# Substitutions in a nanobody designed against a viral capsid protein

The target is a capsid protein from an uncultured virus.

Target sequence: MAFKRKSYRKKRVFKRRAIRRVYKRVMRPETKTIYNTGTTPCDTVGTISLLNGIQQGDTGDNREGRKITLKGIQLRGVDYATDTTGKDQMHRIMIVQQLRPNGTYPLINDILQATTISSLRNRYKLHDFKVLVDKTITLNASGESGSTRLIRIYKKLFLNQYFNSQNTGNVADIQTNALYLIAIGSNATGATAGAFGYTVQLSFVDN

Starting nanobody, numbered sequentially along the chain: DVQLQASGGGSVQAGGSLRLSCVASQNVSDFLALGWYRQVPGSQRERVALIVLEKIPYAGSVEGRFTISRDNAKNSIYLQMNNLKPEDSAVYYCRAIADGYYWGQGTQVTVSS

Predicted complex (target, then binder):
């Protein structure tokens, strides 16, 4: 008998009946939510940060097995400039999906032709990466309202993520669908570059 | 809505020190950024110091002289201003970033030569 009940919406107070139908909970796993924080410079070198490194374990902050379904990603943060010379600077903030990771971080030049604000995709690797978010922000550290920018990103997802037998919490664990934050800026590394500080929320279902 | 209450301004001789305080209506650990701006007459407000997670960008003109700190138990941030110069004379505003952008009311700092 493959089909059973759909009674979760009944909002029952009868715990005894829910216990007798516990197979509905087993067949419809709960969504887990985890949070991470990070900071990254926004400069002409560029950075890549892994967003969905999830360790295996028995807590609510862990995956149980080697497969999950990513349901969404939310990123909230403050993007800011540090150059006080009164010149504008631009930041580029991207979220990129790598469909088949190979155990190491990609280079930015695998995704873009150059590490610049205006660069287009690397045409030889279009099928390896999907750009989910690509924001360009202009900032001015001497400006009142232009020196910082609240960044809000929400992406509804439905991505099956497979992991190998490793449990490093890093890209080496991931067989499919790594998600990266890329940050690029128009100013060189150092005191004149800006930065991005963020909190990321991942929602997923264990299988 | 976030409310910010700044205090601690005043008059001081050059080379002196002042400490500004800003009390928030919400837990300061819940903000994405929290810090101080200042406005010199005839100019826009400029960033003095801003706490963004574990990073603290300072304005170049105050680096080494000013220190921002946070006290979560008192829902407060502070700006310790040492070796004050006449150029530091301004109205100082606290600023928070959370679900939006918020300003406190200003507190006047006057540094006489």
């Amino acid at each position: 008998m493959a089909f059973k009940r759909k009674s979760y919406r009944k909002k029952r107070v009868f715990k005894r009946r829910a216990i007798r139908r516990v197979y509905k909970r087993v067949m419809r796993p709960e969504t887990k939510t985890i949070y991470n924080t990070g900071t990254t410079p926004c400069d002409t070198v560029g950075t890549i940060s892994l967003l969905n490194g999830i360790q295996q374990g028995d807590t609510g902050d862990n995956r149980e097995g080697r497969k999950i379904t990513l349901k969404g990603i939310q990123l909230r943060g403050v993007d800011y400039a540090t150059d006080t010379t009164g010149k504008d600077q631009m930041h580029r903030i991207m979220i990129v999906q790598q469909l088949r990771p190979n155990g190491t971080y990609p280079l930015i030049n695998d995704i873009l032709q150059a590490t610049t604000i205006s660069s287009l995709r690397n045409r030889y690797k279009l099928h390896d990466f999907k750009v989910l978010v690509d924001k360009t922000i202009t900032l001015n550290a001497s400006g009142e309202s232009g020196s910082t920018r609240l960044i809000r990103i929400y992406k509804k997802l439905f991505l099956n993520q497979y992991f190998n037998s490793q449990n490093t919490g890093n890209v080496a664990d991931i067989q499919t669908n790594a998600l990266y934050l890329i940050a690029i800026g128009s100013n060189a590394t150092g005191a004149t570059a800006g930065a991005f500080g963020y909190t990321v929320q991942l929602s997923f279902v264990d299988n | 809505d976030v409310q910010l209450q700044a205090s601690g301004g005043g008059s001081v001789q050059a080379g002196g020190s002042l400490r500004l305080s800003c009390v928030a209506s919400q837990n300061v650990s819940d903000f994405l950024a929290l810090g101080w701006y200042r406005q010199v007459p005839g100019s826009q407000r400029e960033r003095v110091a801003l706490i963004v997670l574990e990073k603290i960008p300072y304005a170049g003109s105050v680096e080494g002289r000013f220190t921002i700190s946070r006290d979560n138990a008192k829902n407060s941030i502070y700006l310790q201003m040492n070796n004050l110069k006449p150029e530091d004379s301004a109205v100082y505003y606290c600023r928070a970033i959370a679900d939006g952008y918020y300003w406190g009311q200003g507190t006047q700092v006057t540094v006489s030569s």

All structures and binding effects here come from computation, not experiment.

## L32->T + L50->P

The starting nanobody is the first template, meaning the best design so far. How does it respond to threonine in CDR1 and proline in CDR2?

Prediction: Affinity decreases sharply, so the template stays. Binder L32 rests against target R76 and G77, while binder L50 only grazes target T148. The variant has no reliable placement. Threonine offers less nonpolar surface and proline removes a backbone hydrogen-bond donor, so either could be responsible.

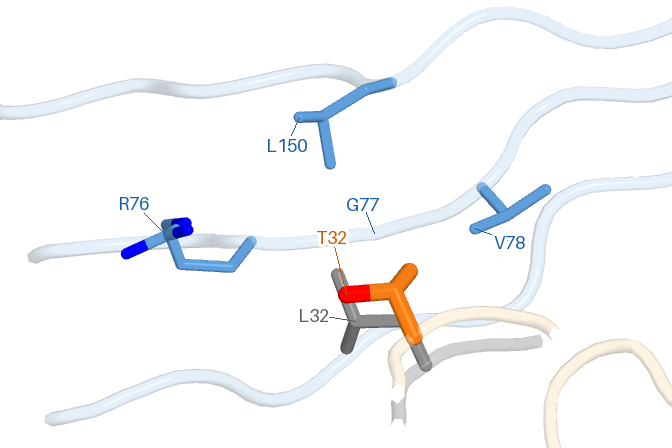
L32->T is overlaid on the template's pose near target R76, G77 and V78, with the old side chain gray, the new one orange and the target blue. Each close-up shows one of several predicted models, with close polar atoms joined by dashes; some don't hold up in repeat predictions, and the text doesn't count them.

## V52->S + L53->S

What happens when neighboring CDR2 residues both become serine?

Prediction: The variant ranks far lower and is dropped. Binder V52 lies against target V78 and Y80, and binder L53 against target T37, G197 and Y198. With serines, no dependable complex emerges, probably because such small polar groups cannot cover this stretch of strands.

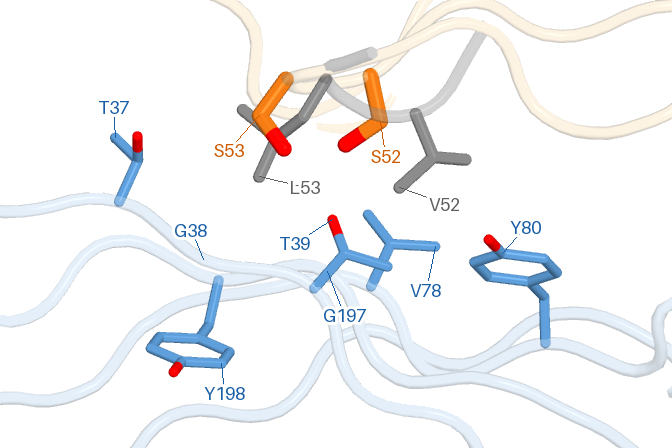
V52->S and L53->S are shown with target T37, V78, Y80, G197 and Y198.

## D99->E + Y101->R

How does CDR3 fare with a longer acid and an arginine?

Prediction: Binding is expected to be worse, and the template is kept. Binder E99 retains the backbone hydrogen bond to target R152 and adds a salt bridge to target R76. However, binder Y101 lies along target R149 and L150 and hydrogen-bonds to the L150 backbone, whereas R101 merely brushes target T148. Losing the tyrosine's contacts seems to outweigh the new charge pair.

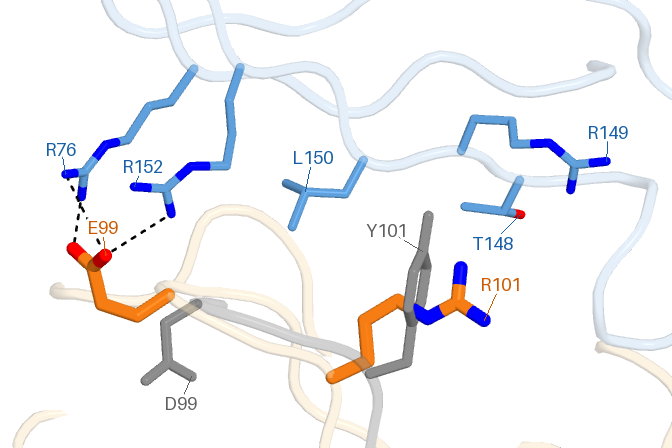
D99->E and Y101->R appear with target R76, T148, R149, L150 and R152.

## L32->F + D99->P

What follows from phenylalanine in CDR1 and proline in CDR3?

Prediction: The pair is severely damaging and is discarded. With no trustworthy pose, neither binder L32's contact with target R76 and G77 nor binder D99's backbone bond to target R152 can be confirmed in the variant. The ring may crowd the surface, or proline may distort the loop.

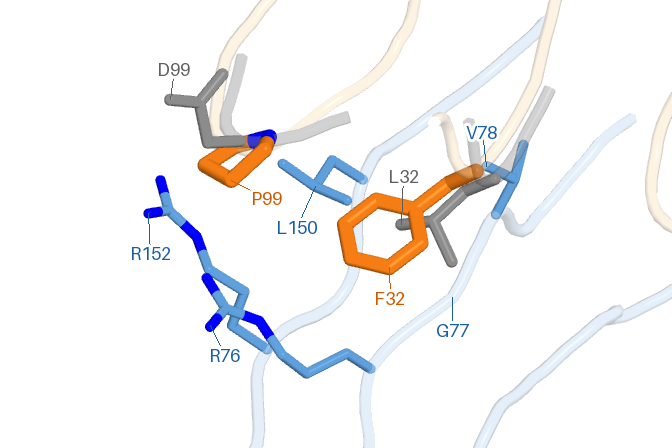
L32->F and D99->P are drawn beside target R76, G77 and R152.

## L32->N + V52->Q

How do amide side chains perform in CDR1 and CDR2?

Prediction: Affinity falls steeply, leaving the template in place. The variant's binding position is uncertain. In the template, binder L32 and V52 cover target R76, G77, V78 and Y80. Burying amides there would plausibly cost them their bonds to water without providing replacements.

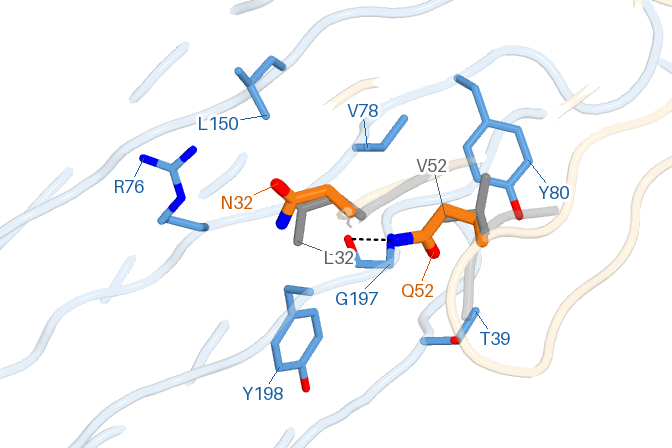
L32->N and V52->Q are shown near target R76, V78 and Y80.

## L50->F + D99->N

What is the effect of a ring in CDR2 and a neutral amide in CDR3?

Prediction: The pair is tolerated, ranking about level with the template, which stays. Binder F50 reaches target Y80, where leucine only skimmed target T148. Binder N99 keeps the backbone bond to target R152 and gains a hydrogen bond to target R76. The added contacts bring no net benefit, but a negative charge at binder position 99 appears dispensable.

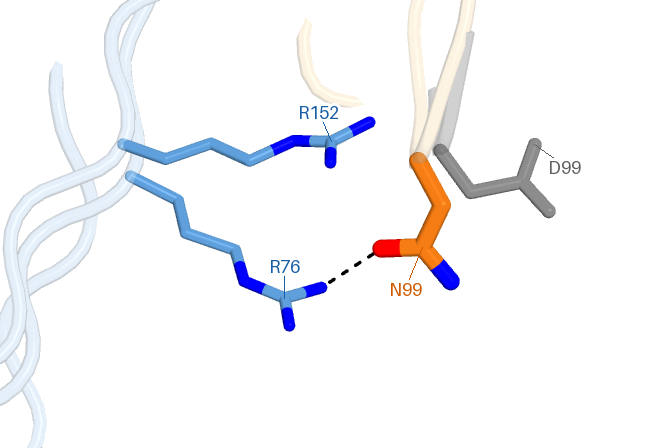
D99->N is shown with target R76 and R152.

## V52->W + Y101->W

How does tryptophan in both CDR2 and CDR3 affect the design?

Prediction: The variant binds far worse and is set aside. No convincing pose is found. Tryptophan may be too large for binder V52's place against target V78 and Y80, and it lacks the hydroxyl with which binder Y101 probably bonds to the target L150 backbone.

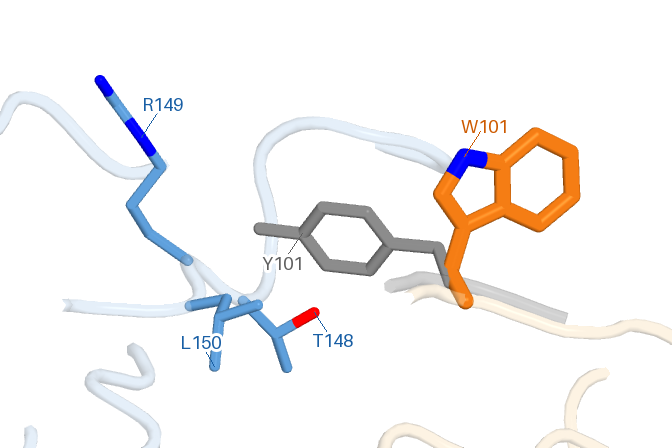
Y101->W is superimposed on the template's pose beside target T148, R149 and L150.

## L32->F + Y101->F

What does phenylalanine do at these CDR1 and CDR3 positions?

Prediction: Affinity drops greatly, so the template stands. The complex cannot be placed reliably. Binder F101 keeps a ring that could lie on target R149 and L150 but has no hydroxyl. Binder F32, which replaces the leucine against target R76 and G77, also appeared in an earlier large loss, so the missing hydroxyl cannot be singled out.

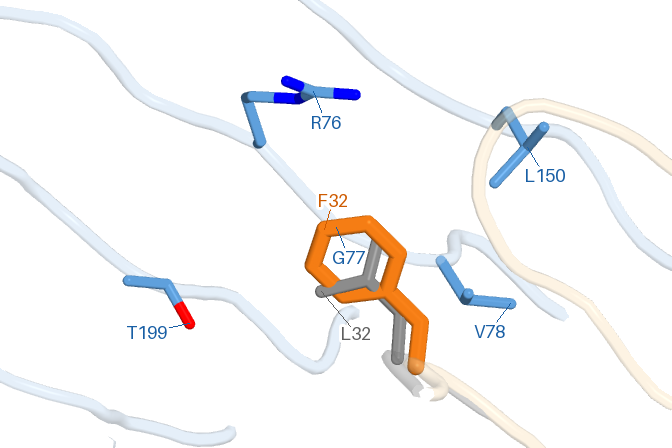
L32->F is drawn among target R76, G77, V78 and L150.

## V52->I + L53->W

How do larger hydrophobic residues fare side by side in CDR2?

Prediction: The variant ranks lower and is not adopted. Its pose is doubtful, so nothing confirms that it preserves binder V52's contact with target V78 and Y80, or binder L53's with target T37, G197 and Y198. Both substitutions remain nonpolar, suggesting that shape matters as well.

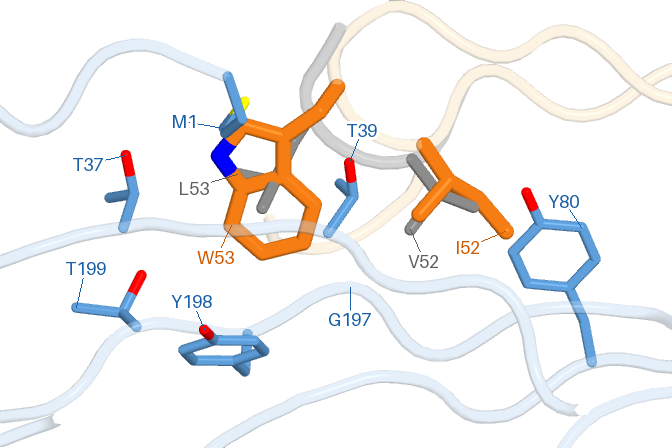
V52->I and L53->W appear near target T37, Y80, G197 and Y198.

## A33->V + D99->W

What comes of valine in CDR1 and tryptophan in CDR3?

Prediction: These substitutions are highly damaging, and the template is retained. No well-defined complex results. Binder A33 already touches target V78 and may have no room to branch, while tryptophan could dislodge the binder backbone that bonds to target R152.

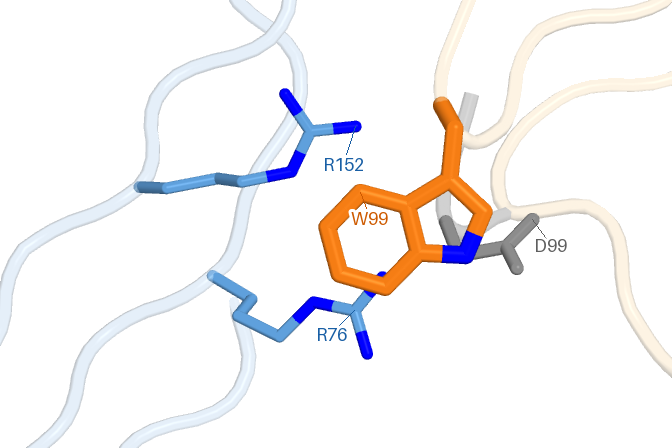
D99->W is shown beside target R76 and R152.

## K55->Q + Y101->G

How does the template respond to glutamine in CDR2 and glycine in CDR3?

Prediction: Affinity decreases, so neither is kept. Binder Q55 touches target T39 as lysine does, and binder R47 gains a hydrogen bond to target T148. Binder G101, though, loses the tyrosine's contacts with target R149 and L150, including the hydrogen bond. That is the likelier cause.

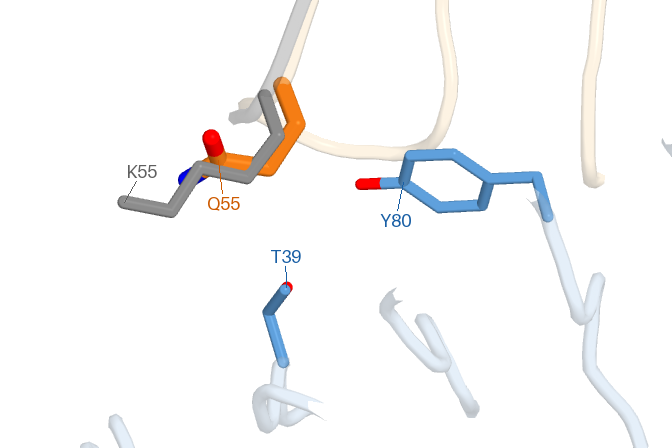
K55->Q is drawn with target T39 and Y80.

## A33->L + R95->P

What results from leucine in CDR1 and proline at the base of CDR3?

Prediction: The variant ranks far below the template and is dropped. Its placement is unresolved. Leucine, like valine before it, may overfill binder A33's space against target V78. Binder R95 makes only glancing contact with target T148, but proline could upset the strand supporting CDR3.

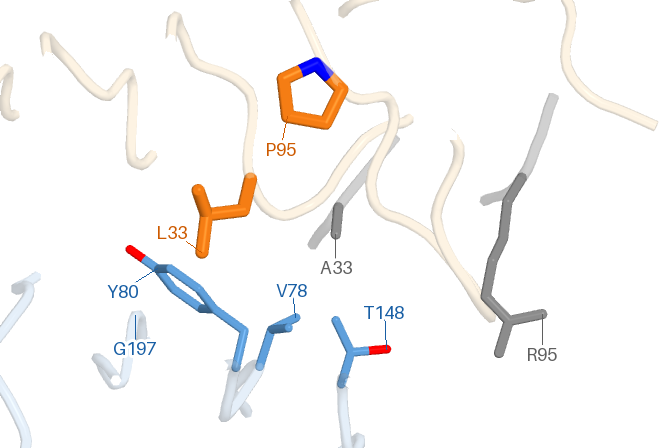
A33->L and R95->P are shown near target V78, Y80 and T148.

## V28->I + K55->L

What happens with isoleucine in CDR1 and leucine in CDR2?

Prediction: Affinity increases, and this variant becomes the template. Binder position 28 has no lasting target contact before or after. Binder L55 keeps lysine's contact with target T39 and also meets target Y80. Elsewhere, binder L50 reaches target Y80, binder V52 reaches target G197, and binder R47 hydrogen-bonds to target T148. Fuller nonpolar cover around Y80 is a plausible explanation, although leucine is not tested alone.

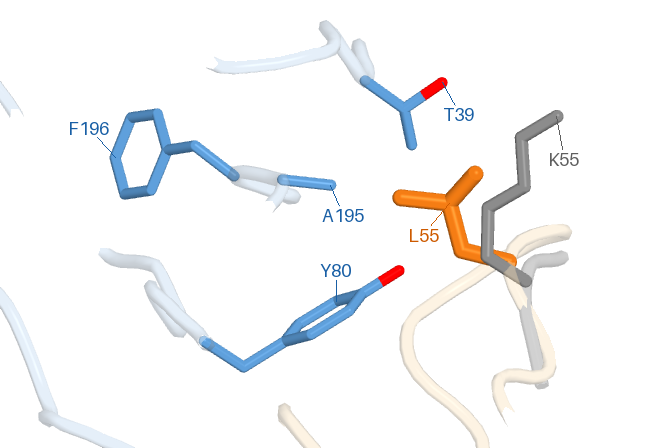
K55->L is shown with target T39, Y80, A195 and F196.

## L34->M + A98->Y

How do methionine in CDR1 and tyrosine in CDR3 affect the design?

Prediction: The pair is advantageous, and both substitutions join the template. Binder position 34 makes no consistent target contact in either form, and binder Y98 grazes target L150 just as alanine does. The contacts do not explain the gain.

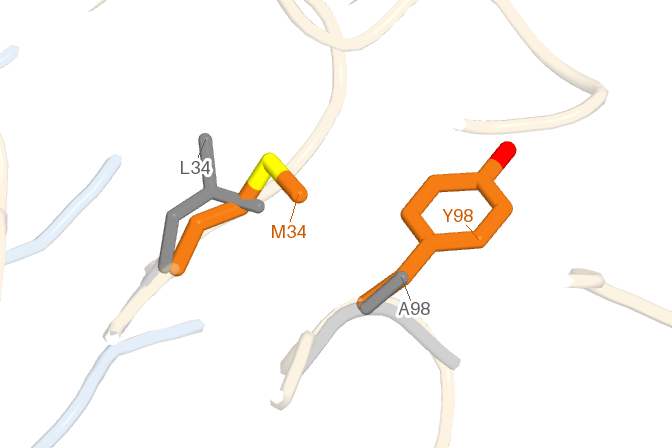
L34->M and A98->Y are shown, with no target residue near enough to draw.

## D30->R + I56->T

What follows from a charge reversal in CDR1 and threonine in CDR2?

Prediction: The variant binds better and takes over as the template. Neither position holds a stable target contact before or after. Binder R47 now lies against target Y80, and binder L50 against target T148. An indirect adjustment is possible, but neither substitution can be credited separately.

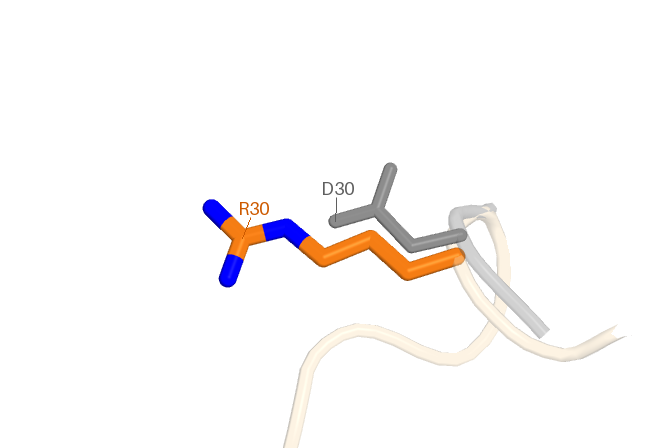
D30->R is shown, with no target residue within drawing range.

## L53->F + E54->D

How does CDR2 respond to phenylalanine beside a shorter acid?

Prediction: Affinity is essentially unchanged, so the template stays. Binder F53 keeps leucine's contacts with target T37, T39 and G197 and adds target Y198. Binder D54 scarcely reaches target T39, to which glutamate hydrogen-bonds, and binder Q44 loses its bond to the target E144 backbone. Gains and losses may cancel.

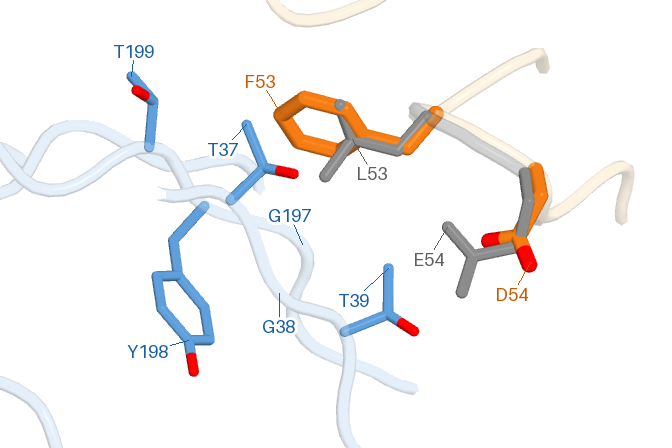
L53->F and E54->D appear with target T37, T39, G197 and Y198.

## Y98->R + Y101->P

What happens when arginine and proline replace these CDR3 tyrosines?

Prediction: The variant ranks much lower and is discarded. No credible pose is obtained. Binder Y98 has only slight contact with target L150, whereas binder Y101 covers target R149 and L150 and bonds to the L150 backbone. Losing Y101 is the likelier problem, though proline may also reshape the loop.

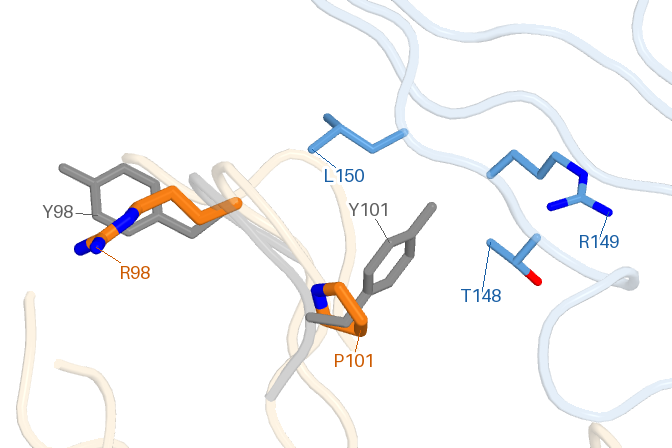
Y101->P and Y98->R are overlaid on the template's pose near target T148, R149 and L150.

## L53->I + L55->A

How do isoleucine and alanine compare with these CDR2 leucines?

Prediction: Binding is expected to weaken, and the template is kept. Binder I53 trades target T37 for Y198. Binder A55 loses target T39 and only brushes target Y80. The framework contacts shift too: binder Y37 meets target E144 and binder R47 reaches target T82 and T84, but hydrogen bonds from binder Y37 to target T148, and from binder Q44 and R45 to target E144, disappear. Reduced cover at position 55 plausibly contributes.

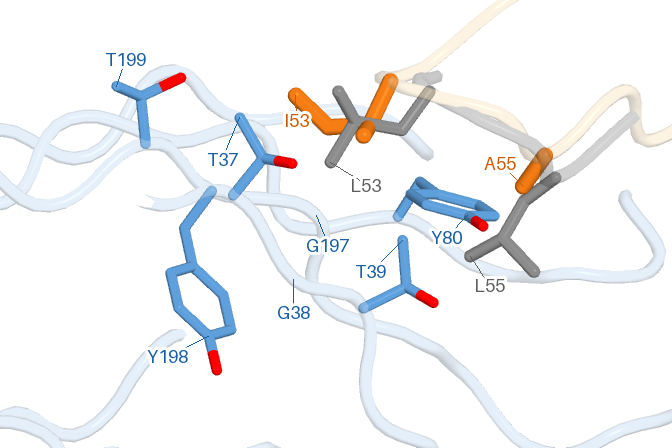
L53->I and L55->A are drawn with target T37, T39, Y80 and Y198.

## The overall best design

The best design carries V28->I + D30->R + L34->M + K55->L + I56->T + A98->Y. It is predicted to bind far better than the start, with a confidently modelled interface.

Final sequence: DVQLQASGGGSVQAGGSLRLSCVASQNISRFLAMGWYRQVPGSQRERVALIVLELTPYAGSVEGRFTISRDNAKNSIYLQMNNLKPEDSAVYYCRAIYDGYYWGQGTQVTVSS

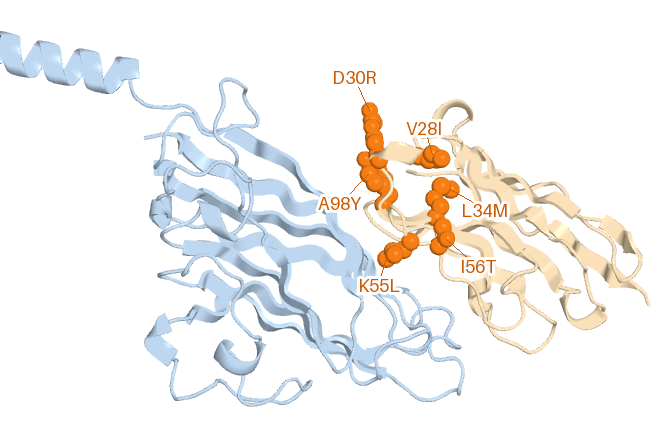
The whole final complex shows the target in pale blue and the binder in pale orange, with side chains that differ from the start as orange spheres.

## What the predictions favor against this target

The predictions favor close nonpolar cover over the target's strands. Binder L32 and A33 cover target R76 to V78, binder L50, V52, L55 and P57 gather around target Y80, and binder I97 meets target V78, T148 and L150. Leucine at 32, alanine at 33 and valine at 52 seem worth preserving, since every variant replacing them ranks lower. Binder position 53, against target T37, T39 and G197, suits leucine and appears to accept phenylalanine. At 55, leucine spans target T39 and Y80.

The favored polar contacts include binder Y101's bond to the target L150 backbone, and no variant lacking this tyrosine matches its template. Binder position 99 bonds to target R152 through its backbone and appears to accept aspartate or asparagine, while binder E54 bonds to target T39. The framework contributes too: binder Y37 and R47 bond to target T148, R47 also bonds to the target A81 and S147 backbone, and binder Q44, R45 and W103 engage target E144.

Because substitutions come in pairs, these preferences are inferences. The predictions argue against polar residues or extra bulk at binder positions 32 and 52, enlarging A33, replacing Y101, and introducing proline at 50, 95, 99 or 101.